The target is the IclR-ED domain-containing protein from Variovorax guangxiensis.

Target sequence: MRPLQQFIADLRFETEEALASRQPRGLITANIAVCCVPVAAANGETFVVYTVNGKRTTLGEAARQMKAAADAATNG

Starting antibody Fv, with heavy (H:) and light (L:) chains each numbered sequentially: VH: QVQLVESGGVVVQPGGSLRLSCAASGFTISSSDMHWVRQAPGKGLEWVSLISGYRNKIHYSDSVKGRFTISRDNSKNSLYLQMNSLRTEDTALYYCAKIPIDPDNPRDVEAWGQGTLVTVSS VL: QSVLTQPPSASGTPGQRVTISCSGSSAVMGSIDVNWYQHLPGTAPKLLIYSNNKRPSGVPDRFSGSKSGTSASLAISGLQSEDEADYYCAADYNVRGYVFGGGTKLTVL

The two are predicted to dock like this:
């Protein structure tokens, strides 16, 4: 089973790619879809909004949901 | 038993260089997110730098970027902070820390050293 | 300047419930999970709360955390004299690394 640290690292990589390209990035793990959406803050800084199946969440919570879905698929 | 022990803190002049060391025991440093955190006299905790366990990604606070370099030596199970172009505002107690990503995992245990004091003064 | 803002001080009397706030922009707060640390002078910091509201093993349940909108809170019920310490909110701040709030000095009167 993949440790949580690997899902965190995957999302960090996709976050970097979203910031560099200024385009949304996505990951699919089992039956969940995670999106990393770059947005501009009022101060001009770019940050990333994370969604899991369309619901806004944090990087850490998205990683936890990815791991939970992946682990469930391997137990099946 | 998980343990972190920092060393190398001394008095140094502005513009000087210094290397801090952190020896780890009870866990494998190469698979852990390792941090340097500092506390200046009379101030709060300030995060300095991170090297991740997965993919060895490195991040620095803006206050040290370009001057400090974090590294680890997996054969010695040790973390380092190379500090160049030191300034008086770098004066602080420097902690080495293992900050857990998944505290529900009993193998992802929090650890901090007792700190090593760096004084930058002329 | 910290992206996470805390009041510099807080106080309470034994047995009282106190809260310590941690605020940031809605952009930042919506993308991070908040941790809380207790720091007694002369010791290493100790993790009290992770993932906004979860307690590590060994932390008493009178410590609790919450997060809503642009703010996170640490609550301490049944305040005791040994709770006198500095408290920090903290977070993994995406690809910018890690961040601590400015800290709150809690005085037990």
């Amino acid at each position: 089973m993949r440790p949580l640290q690997q899902f965190i690292a995957d999302l960090r990589f996709e976050t970097e790619e979203a910031l560099a390209s200024r385009q949304p990035r996505g990951l699919i793990t089992a039956n969940i879809a995670v999106c990393c959406v770059p947005v501009a803050a009022a101060n001009g800084e770019t940050f990333v909004v994370y969604t899991v199946n369309g619901k806004r969440t944090t990087l850490g919570e998205a990683a936890r949901q990815m791991k939970a879905a992946a682990d469930a698929a391997t137990n099946g | 038993q998980v343990q972190l022990v920092e060393s190398g803190g001394v008095v140094v002049q502005p513009g000087g260089s210094l290397r801090l060391s952190c020896a780890a025991s009870g866990f494998t440093i190469s698979s852990s997110d390792m941090h340097w955190v500092r506390q200046a006299p009379g101030k709060g905790l300030e995060w300095v730098s991170l090297i991740s366990g997965y993919r060895n990604k490195i991040h620095y606070s803006d206050s040290v970027k370009g001057r400090f370099t974090i590294s680890r030596d997996n054969s010695k199970n040790s973390l380092y902070l190379q500090m160049n172009s030191l300034r008086t505002e770098d004066t602080a107690l420097y902690y080495c820390a293992k900050i857990p990503i998944d505290p529900d995992n009993p193998r992802d245990v929090e650890a901090w050293g007792q700190g090593t004091l760096v004084t930058v003064s002329s | 300047q910290s992206v996470l803002t805390q009041p510099p001080s807080a106080s309470g009397t034994p047995g009282q419930r106190v809260t310590i706030s941690c605020s940031g922009s809605s952009a930042v707060m919506g993308s991070i999970d908040v941790n809380w640390y207790q720091h007694l002078p002369g010791t290493a910091p100790k993790l009290l709360i992770y993932s906004n509201n979860k307690r590590p093993s060994g932390v008493p349940d009178r410590f609790s955390g919450s997060k809503s909108g642009t703010s996170a809170s640490l609550a301490i019920s049944g305040l005791q004299s040994e709770d006198e310490a500095d408290y920090y909110c903290a977070a993994d701040y995406n690809v910018r690394g890690y961040v601590f709030g400015g800290g709150t000095k809690l005085t037990v009167l």

All structures and binding effects described here are computed predictions rather than measurements.

## Mutant 1: H:Ile101

The swap H:p.Ile101Tyr leaves predicted binding about the same. In CDR-H3, isoleucine rests against Leu4, Gln5 and Ile8 of a target helix. Tyrosine keeps these contacts and adds a hydrogen bond to target Arg12, but H:Asp102 and L:Val95 lose packing, which may offset the gain. The starting sequence remains the working design.

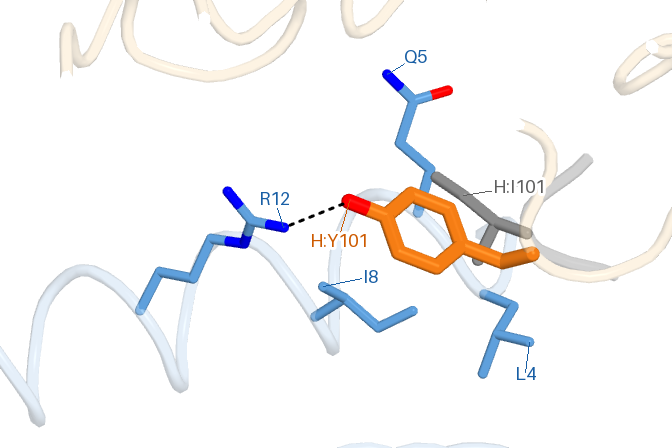
H:p.Ile101Tyr beside target Leu4, Gln5, Ile8 and Arg12, with the old side chain gray, the new one orange and target residues blue. Here and below, any dashes link polar atoms that lie close in one sampled model; the description keeps to bonds found in a majority of the models.

## Mutant 2: L:Asp33

With L:p.Asp33Arg, predicted binding is far weaker. This CDR-L1 aspartate packs against and hydrogen-bonds to target Thr58, and forms a salt bridge with target Arg64. The model cannot place the mutant reliably, so its contacts are unknown. A long, positive side chain plausibly fits poorly beside another arginine. Aspartate stays.

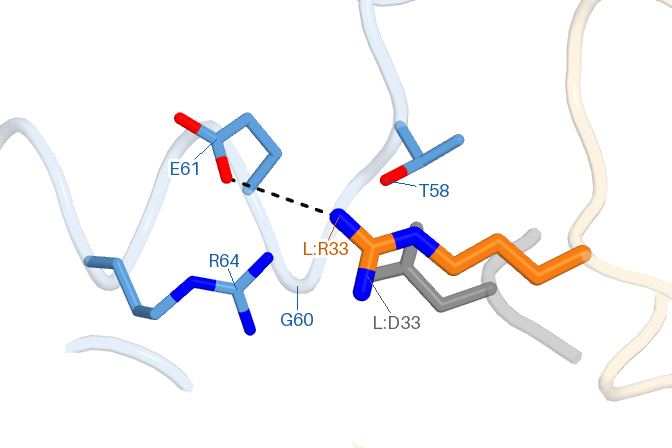
L:p.Asp33Arg with target Thr58, Gly60, Glu61 and Arg64.

## Mutant 3: H:Asp102

H:p.Asp102Thr is computed to be favorable. The CDR-H3 aspartate lies against target Leu4, whereas threonine hydrogen-bonds to target Arg64. Nearby, H:Asp104 takes over the Leu4 contact and H:Ile101 reaches target Arg12, although CDR-H2 loses two salt bridges. A neutral side chain may be easier than a carboxylate to accommodate near this partly hydrophobic surface. The swap enters the working design.

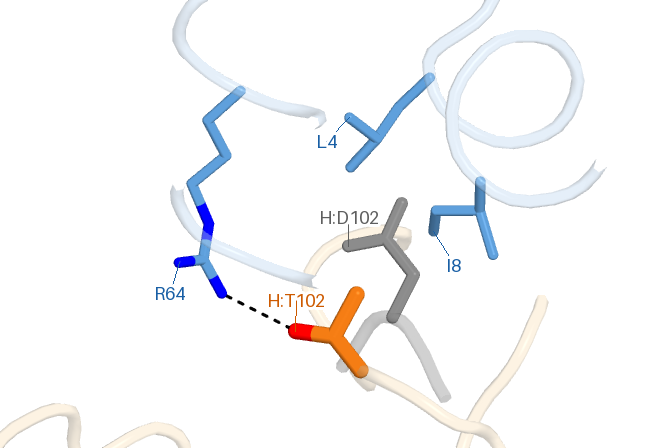
H:p.Asp102Thr with target Leu4, Ile8 and Arg64, the old binder superimposed on the new pose.

## Mutant 4: L:Tyr93

L:p.Tyr93Lys is expected to have little effect on affinity. The CDR-L3 tyrosine hydrogen-bonds to target Glu45 and lies against both it and Phe47. Lysine finds no lasting partner, despite the nearby acid. The tyrosine's contacts therefore seem dispensable, or are balanced by new ones elsewhere. The swap is not kept.

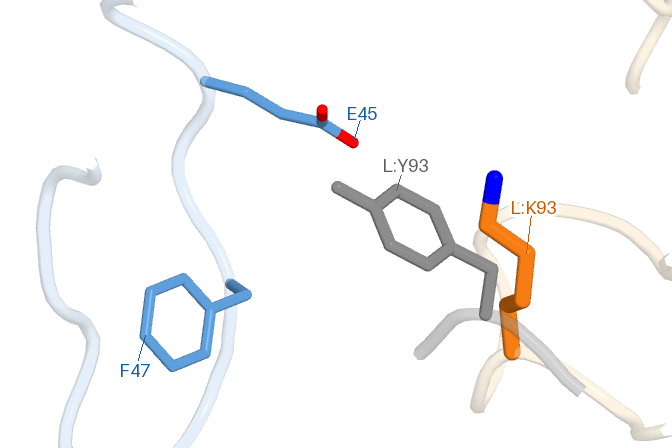
L:p.Tyr93Lys with target Glu45 and Phe47.

## Mutant 5: L:Asp33

The L:p.Asp33Tyr mutant is expected to be a weaker binder. Tyrosine packs against target Thr58 and Glu61 but gives up aspartate's hydrogen bond to Thr58. L:Ser31 and L:Ser51 also lose their bonds to target Val48 and Arg64. Together with the arginine result, this suggests that a short acid suits this polar network better than a bulky residue. Aspartate is retained.

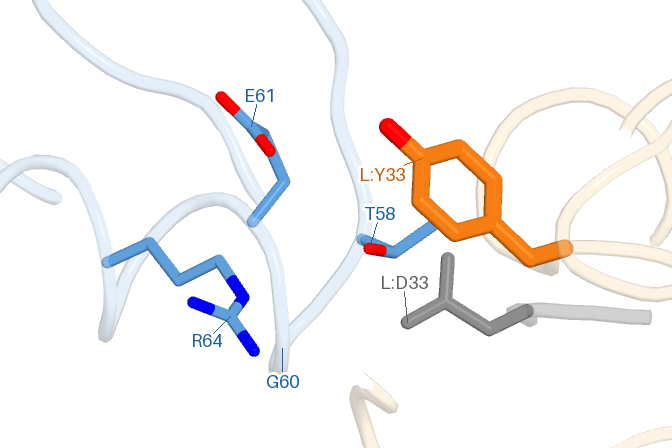
L:p.Asp33Tyr with target Thr58, Gly60, Glu61 and Arg64.

## Mutant 6: L:Ser31

L:p.Ser31Leu is computed to be strongly unfavorable. In CDR-L1, serine sits against target Phe47 and Tyr50 and hydrogen-bonds to the backbone of Val48, in a target strand. Leucine keeps only the Phe47 contact. It is larger and has no hydroxyl, so it probably cannot nestle against the strand as serine does. The swap is dropped.

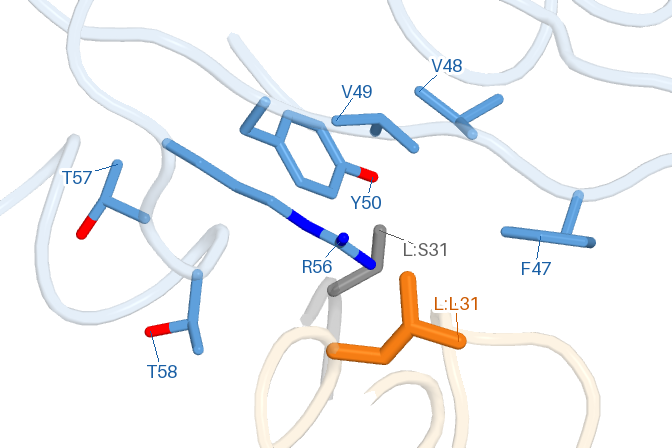
L:p.Ser31Leu with target Phe47 to Tyr50 and Arg56 to Thr58.

## Mutant 7: L:Ile32

Predicted binding is stronger with L:p.Ile32Tyr. This CDR-L1 isoleucine only grazes target Phe47 and Thr58. Tyrosine packs against target Tyr50 and Leu59 and hydrogen-bonds to Tyr50, so its ring appears to fill space that isoleucine leaves unused. Elsewhere, H:Arg55 regains a salt bridge with target Asp10, and H:Thr102 trades its bond to target Arg64 for a backbone hydrogen bond with Gln5. The working design now includes L:Tyr32.

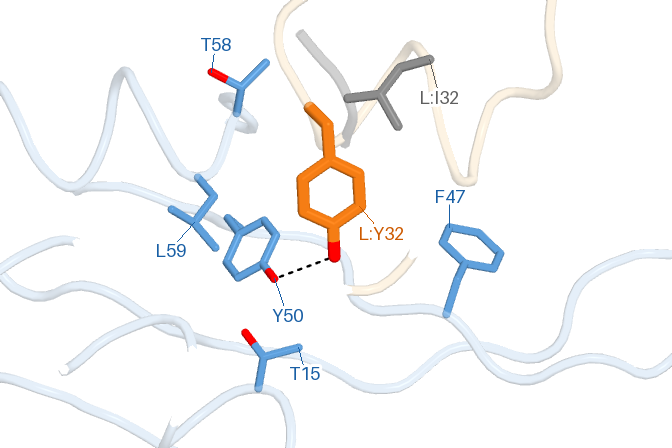
L:p.Ile32Tyr with target Thr15, Phe47, Tyr50, Thr58 and Leu59.

## Mutant 8: L:Asn94

L:p.Asn94Thr is expected to reduce affinity sharply. The CDR-L3 asparagine touches target Leu19 and Phe47 and hydrogen-bonds to the backbone of Thr46. Threonine instead lies against target Arg12 and Leu59, while CDR-L1 loses hydrogen bonds to target Arg56. The shorter, branched side chain probably cannot reproduce the amide's hold on the strand. Asparagine stays.

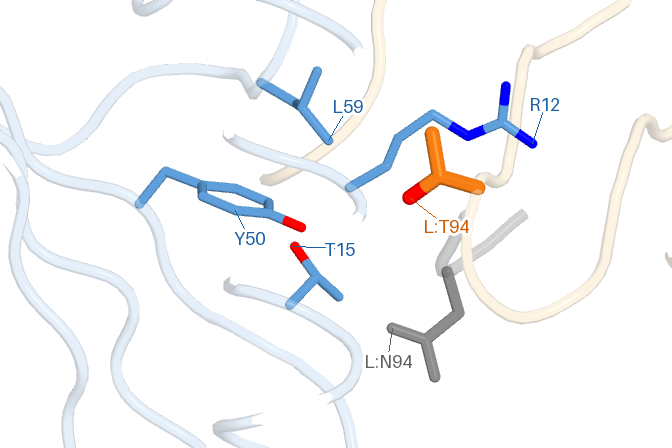
L:p.Asn94Thr with target Arg12, Thr15, Tyr50 and Leu59, the old binder overlaid on the new pose.

## Mutant 9: H:Glu110 and L:Tyr32

Combining H:p.Glu110Asp with L:p.Tyr32Ile makes the design less likely to bind, by the model. Neither acid at H:110, in CDR-H3, engages the target steadily. Restoring isoleucine at L:32 removes the contacts with target Tyr50 and Leu59. Because mutant 7 isolates the opposite swap, losing the ring is the likely cause. Neither change is kept.

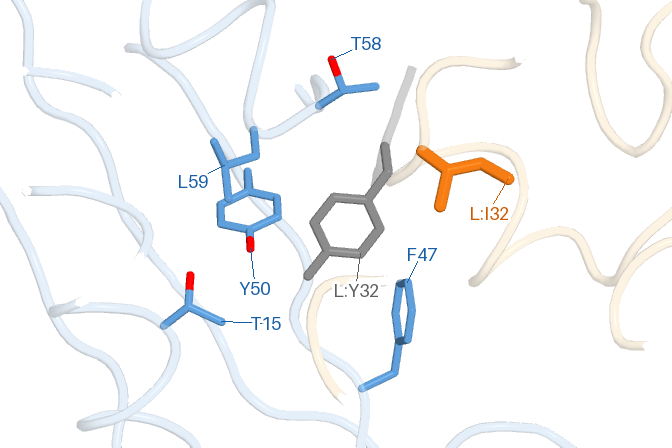
L:p.Tyr32Ile with target Thr15, Phe47, Tyr50, Thr58 and Leu59.

## Mutant 10: L:Ser31

For L:p.Ser31Asn, predicted binding is much weaker. Asparagine preserves serine's hydrogen bonds to the target's Val48 backbone, Arg56 and Leu59 backbone, as well as its packing against Tyr50. The contacts thus do not explain the loss. Since a polar and a hydrophobic replacement both fare badly, small size may be what matters. Serine remains.

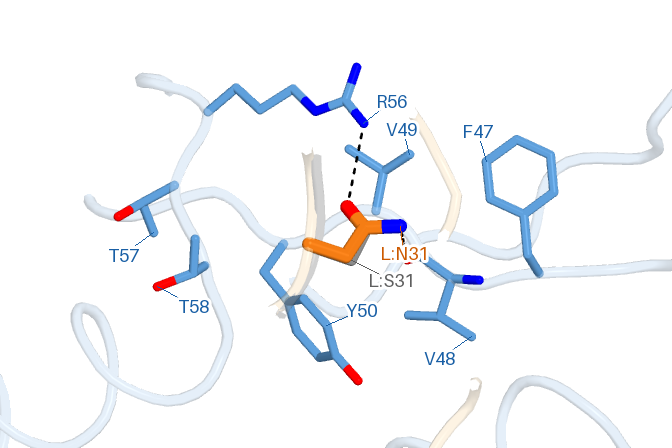
L:p.Ser31Asn with target Phe47 to Tyr50 and Arg56 to Thr58.

## Mutant 11: H:Asp33 and H:Tyr54

Together, H:p.Asp33Thr and H:p.Tyr54Phe are computed to be roughly neutral. At H:33, in CDR-H1, a glancing contact with target Gln5 becomes an equally faint one with Arg12. In CDR-H2, phenylalanine rests on target Ala9 just as tyrosine does, suggesting that the hydroxyl adds little. The working design is unchanged.

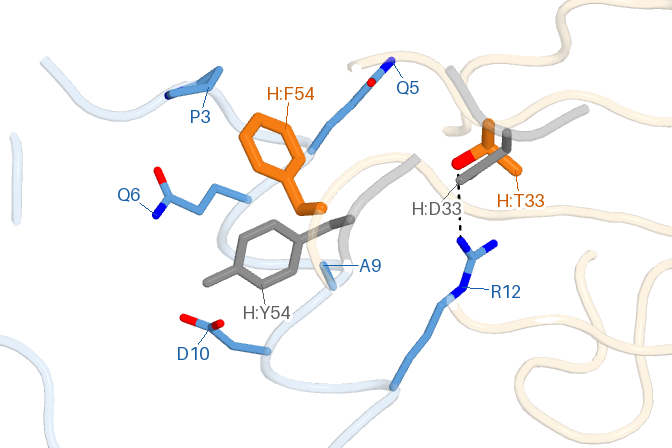
H:p.Tyr54Phe and H:p.Asp33Thr with target Gln5, Gln6, Ala9, Asp10 and Arg12.

## Mutant 12: H:Tyr54 and L:Tyr93

The mutant carrying H:p.Tyr54Lys and L:p.Tyr93Arg is expected to be a far weaker binder. Lysine loses the packing against target Ala9, while arginine replaces a hydrogen bond to target Glu45 with a salt bridge. The neighboring H:Arg55 also loses its pairing with target Asp10. Added positive charge may disturb the fit, but neither swap is tested alone, so the cause stays open. Both are discarded.

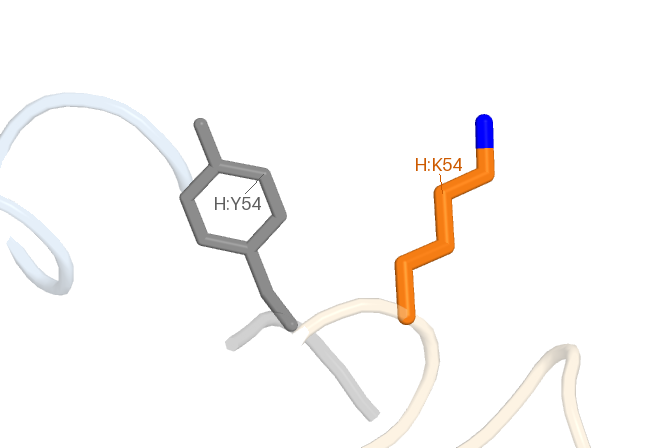
H:p.Tyr54Lys, with the old binder superimposed on the new pose and no target residue near enough to draw.

## Mutant 13: H:Pro100 and L:Gly30

H:p.Pro100Leu and L:p.Gly30Leu are jointly expected to enhance affinity. In CDR-H3, proline only brushes target Gln5, whereas leucine packs against it. In CDR-L1, glycine skims the target's Arg56 to Thr58 loop, and leucine settles against Arg56, although L:Ser26 loses its hydrogen bonds there. Glutamine and arginine both have nonpolar stretches that leucine can cover, which may explain the gain. Both swaps join the working design, with their separate contributions unknown.

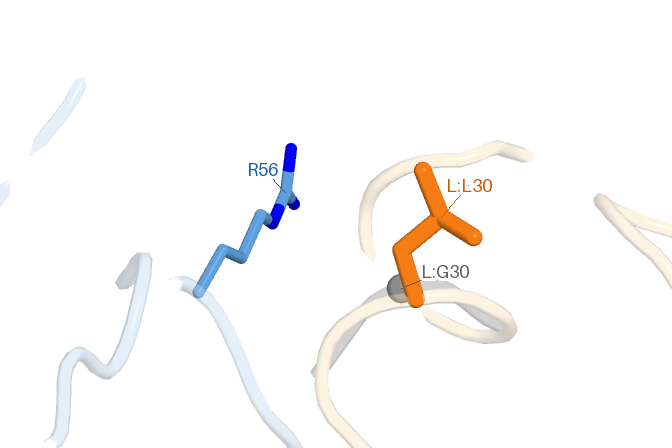
L:p.Gly30Leu with target Arg56.

## Mutant 14: H:Leu100 and L:Tyr32

Predicted binding hardly changes with H:p.Leu100Met plus L:p.Tyr32Phe. Methionine takes leucine's place against target Gln5. Phenylalanine keeps the packing against target Tyr50 and Leu59 but cannot form the hydrogen bond to Tyr50. Both swaps preserve nonpolar bulk, which seems sufficient in this combination. The pair is not adopted.

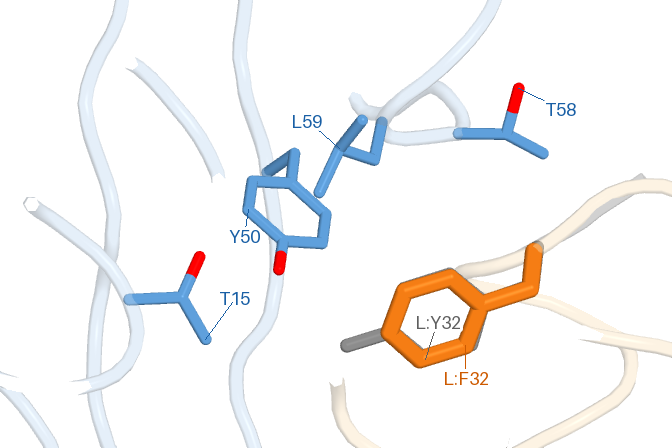
L:p.Tyr32Phe with target Thr15, Tyr50, Thr58 and Leu59.

## Mutant 15: H:Tyr54

H:p.Tyr54Glu leaves the design about as likely to bind, by the model. Glutamate still lies against target Ala9, so a ring appears unnecessary here. Salt bridges shift elsewhere: H:Asp33 replaces L:Asp92 as the partner of target Arg12, and H:Lys57 lets go of target Glu16. Tyrosine stays in the working design.

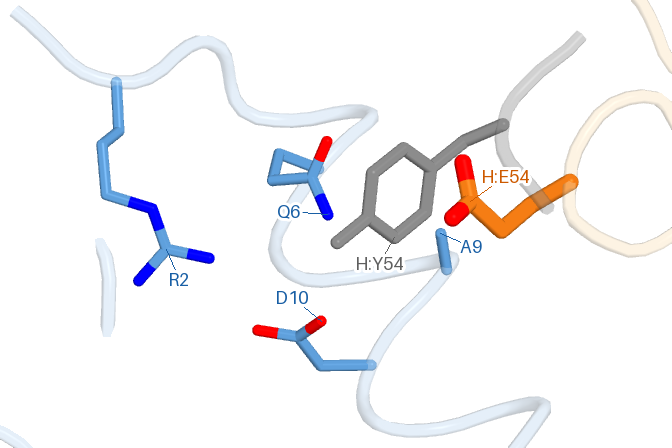
H:p.Tyr54Glu with target Arg2, Gln6, Ala9 and Asp10.

## Mutant 16: H:Leu50

H:p.Leu50Ile has no clear effect on predicted binding. This CDR-H2 leucine only just reaches target Arg12, and isoleucine makes no persistent contact. Exchanging two hydrophobic isomers at the fringe of the interface probably changes too little to matter. Leucine is kept.

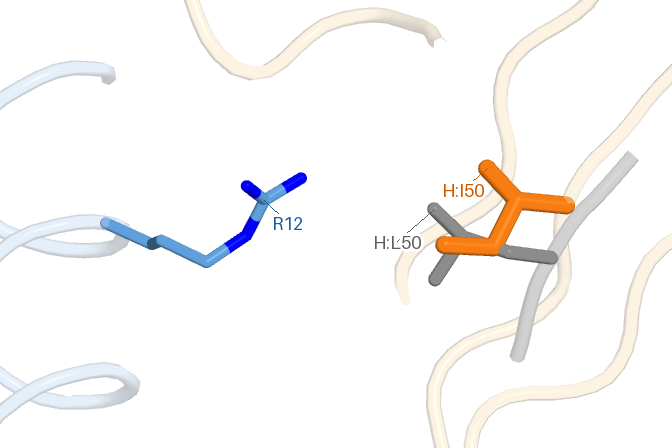
H:p.Leu50Ile with target Arg12.

## Mutant 17: L:Tyr32

On its own, L:p.Tyr32Phe is computed to be about neutral. The ring still packs against target Tyr50 and Leu59, while the hydrogen bond to Tyr50 disappears. With isoleucine predicted to be weaker and phenylalanine comparable, tyrosine's advantage appears to come from its ring rather than its hydroxyl. Tyrosine is carried forward.

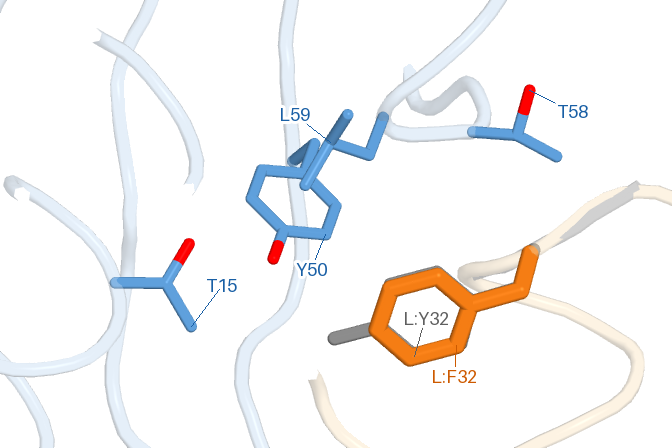
L:p.Tyr32Phe with target Thr15, Tyr50, Thr58 and Leu59.

## Mutant 18: H:His59

With H:p.His59Phe, expected affinity stays much the same. The CDR-H2 histidine hydrogen-bonds to target Glu16, and phenylalanine packs against that residue instead. Either the packing compensates or the bond contributes little. Histidine remains.

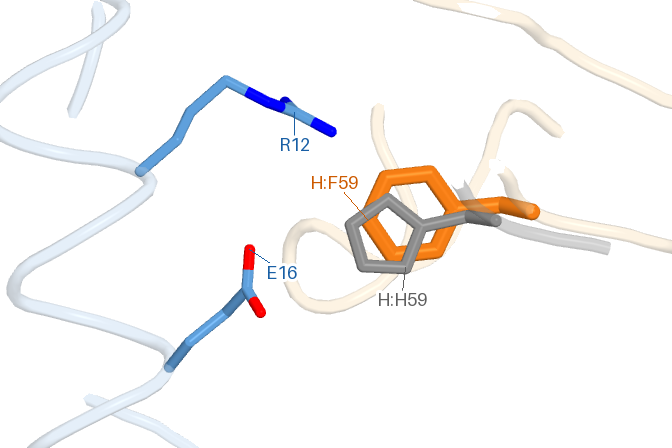
H:p.His59Phe with target Arg12 and Glu16.

## The resulting design and what the target favors

The best design overall is mutant 13, which carries H:p.Pro100Leu, H:p.Asp102Thr, L:p.Gly30Leu and L:p.Ile32Tyr. Its predicted binding is far stronger than that of the starting antibody, and its interface is modelled with confidence.

Final sequence: VH: QVQLVESGGVVVQPGGSLRLSCAASGFTISSSDMHWVRQAPGKGLEWVSLISGYRNKIHYSDSVKGRFTISRDNSKNSLYLQMNSLRTEDTALYYCAKILITPDNPRDVEAWGQGTLVTVSS VL: QSVLTQPPSASGTPGQRVTISCSGSSAVMLSYDVNWYQHLPGTAPKLLIYSNNKRPSGVPDRFSGSKSGTSASLAISGLQSEDEADYYCAADYNVRGYVFGGGTKLTVL

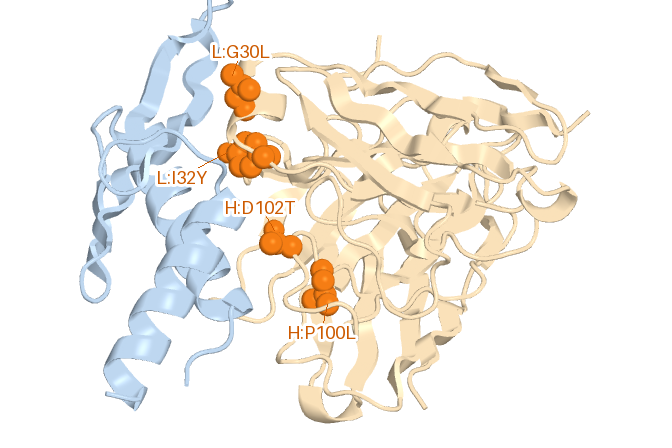
The whole final complex, with the target pale blue, the binder pale orange and side chains that differ from the start as orange spheres.

The predictions place the most demanding positions on the light chain. They favor a small serine at L:31 against the target's Val48 backbone, an aromatic ring at L:32 against target Tyr50 and Leu59, and aspartate at L:33 beside target Thr58 and Arg64. Asparagine at L:94 is preferred for its apparent hold on the target's Thr46 backbone.

Along the target helix, the model favors neutral threonine at H:102, near Gln5 and Ile8. Leucines at H:100 and L:30, covering target Gln5 and Arg56, are favored as a pair. H:Arg55, H:Lys57 and L:Asp92 complement the charges of target Asp10, Glu16 and Arg12, though these salt bridges come and go and their partners on the binder are not tested directly. H:50, H:59 and H:101 tolerate the swaps tried.

The predictions argue against enlarging L:Ser31, placing bulk or positive charge at L:33, removing the ring at L:32, shortening L:Asn94 to threonine, or making H:54 and L:93 basic together. They favor filling loosely packed sites while preserving the light chain's hydrogen bonds to the target backbone.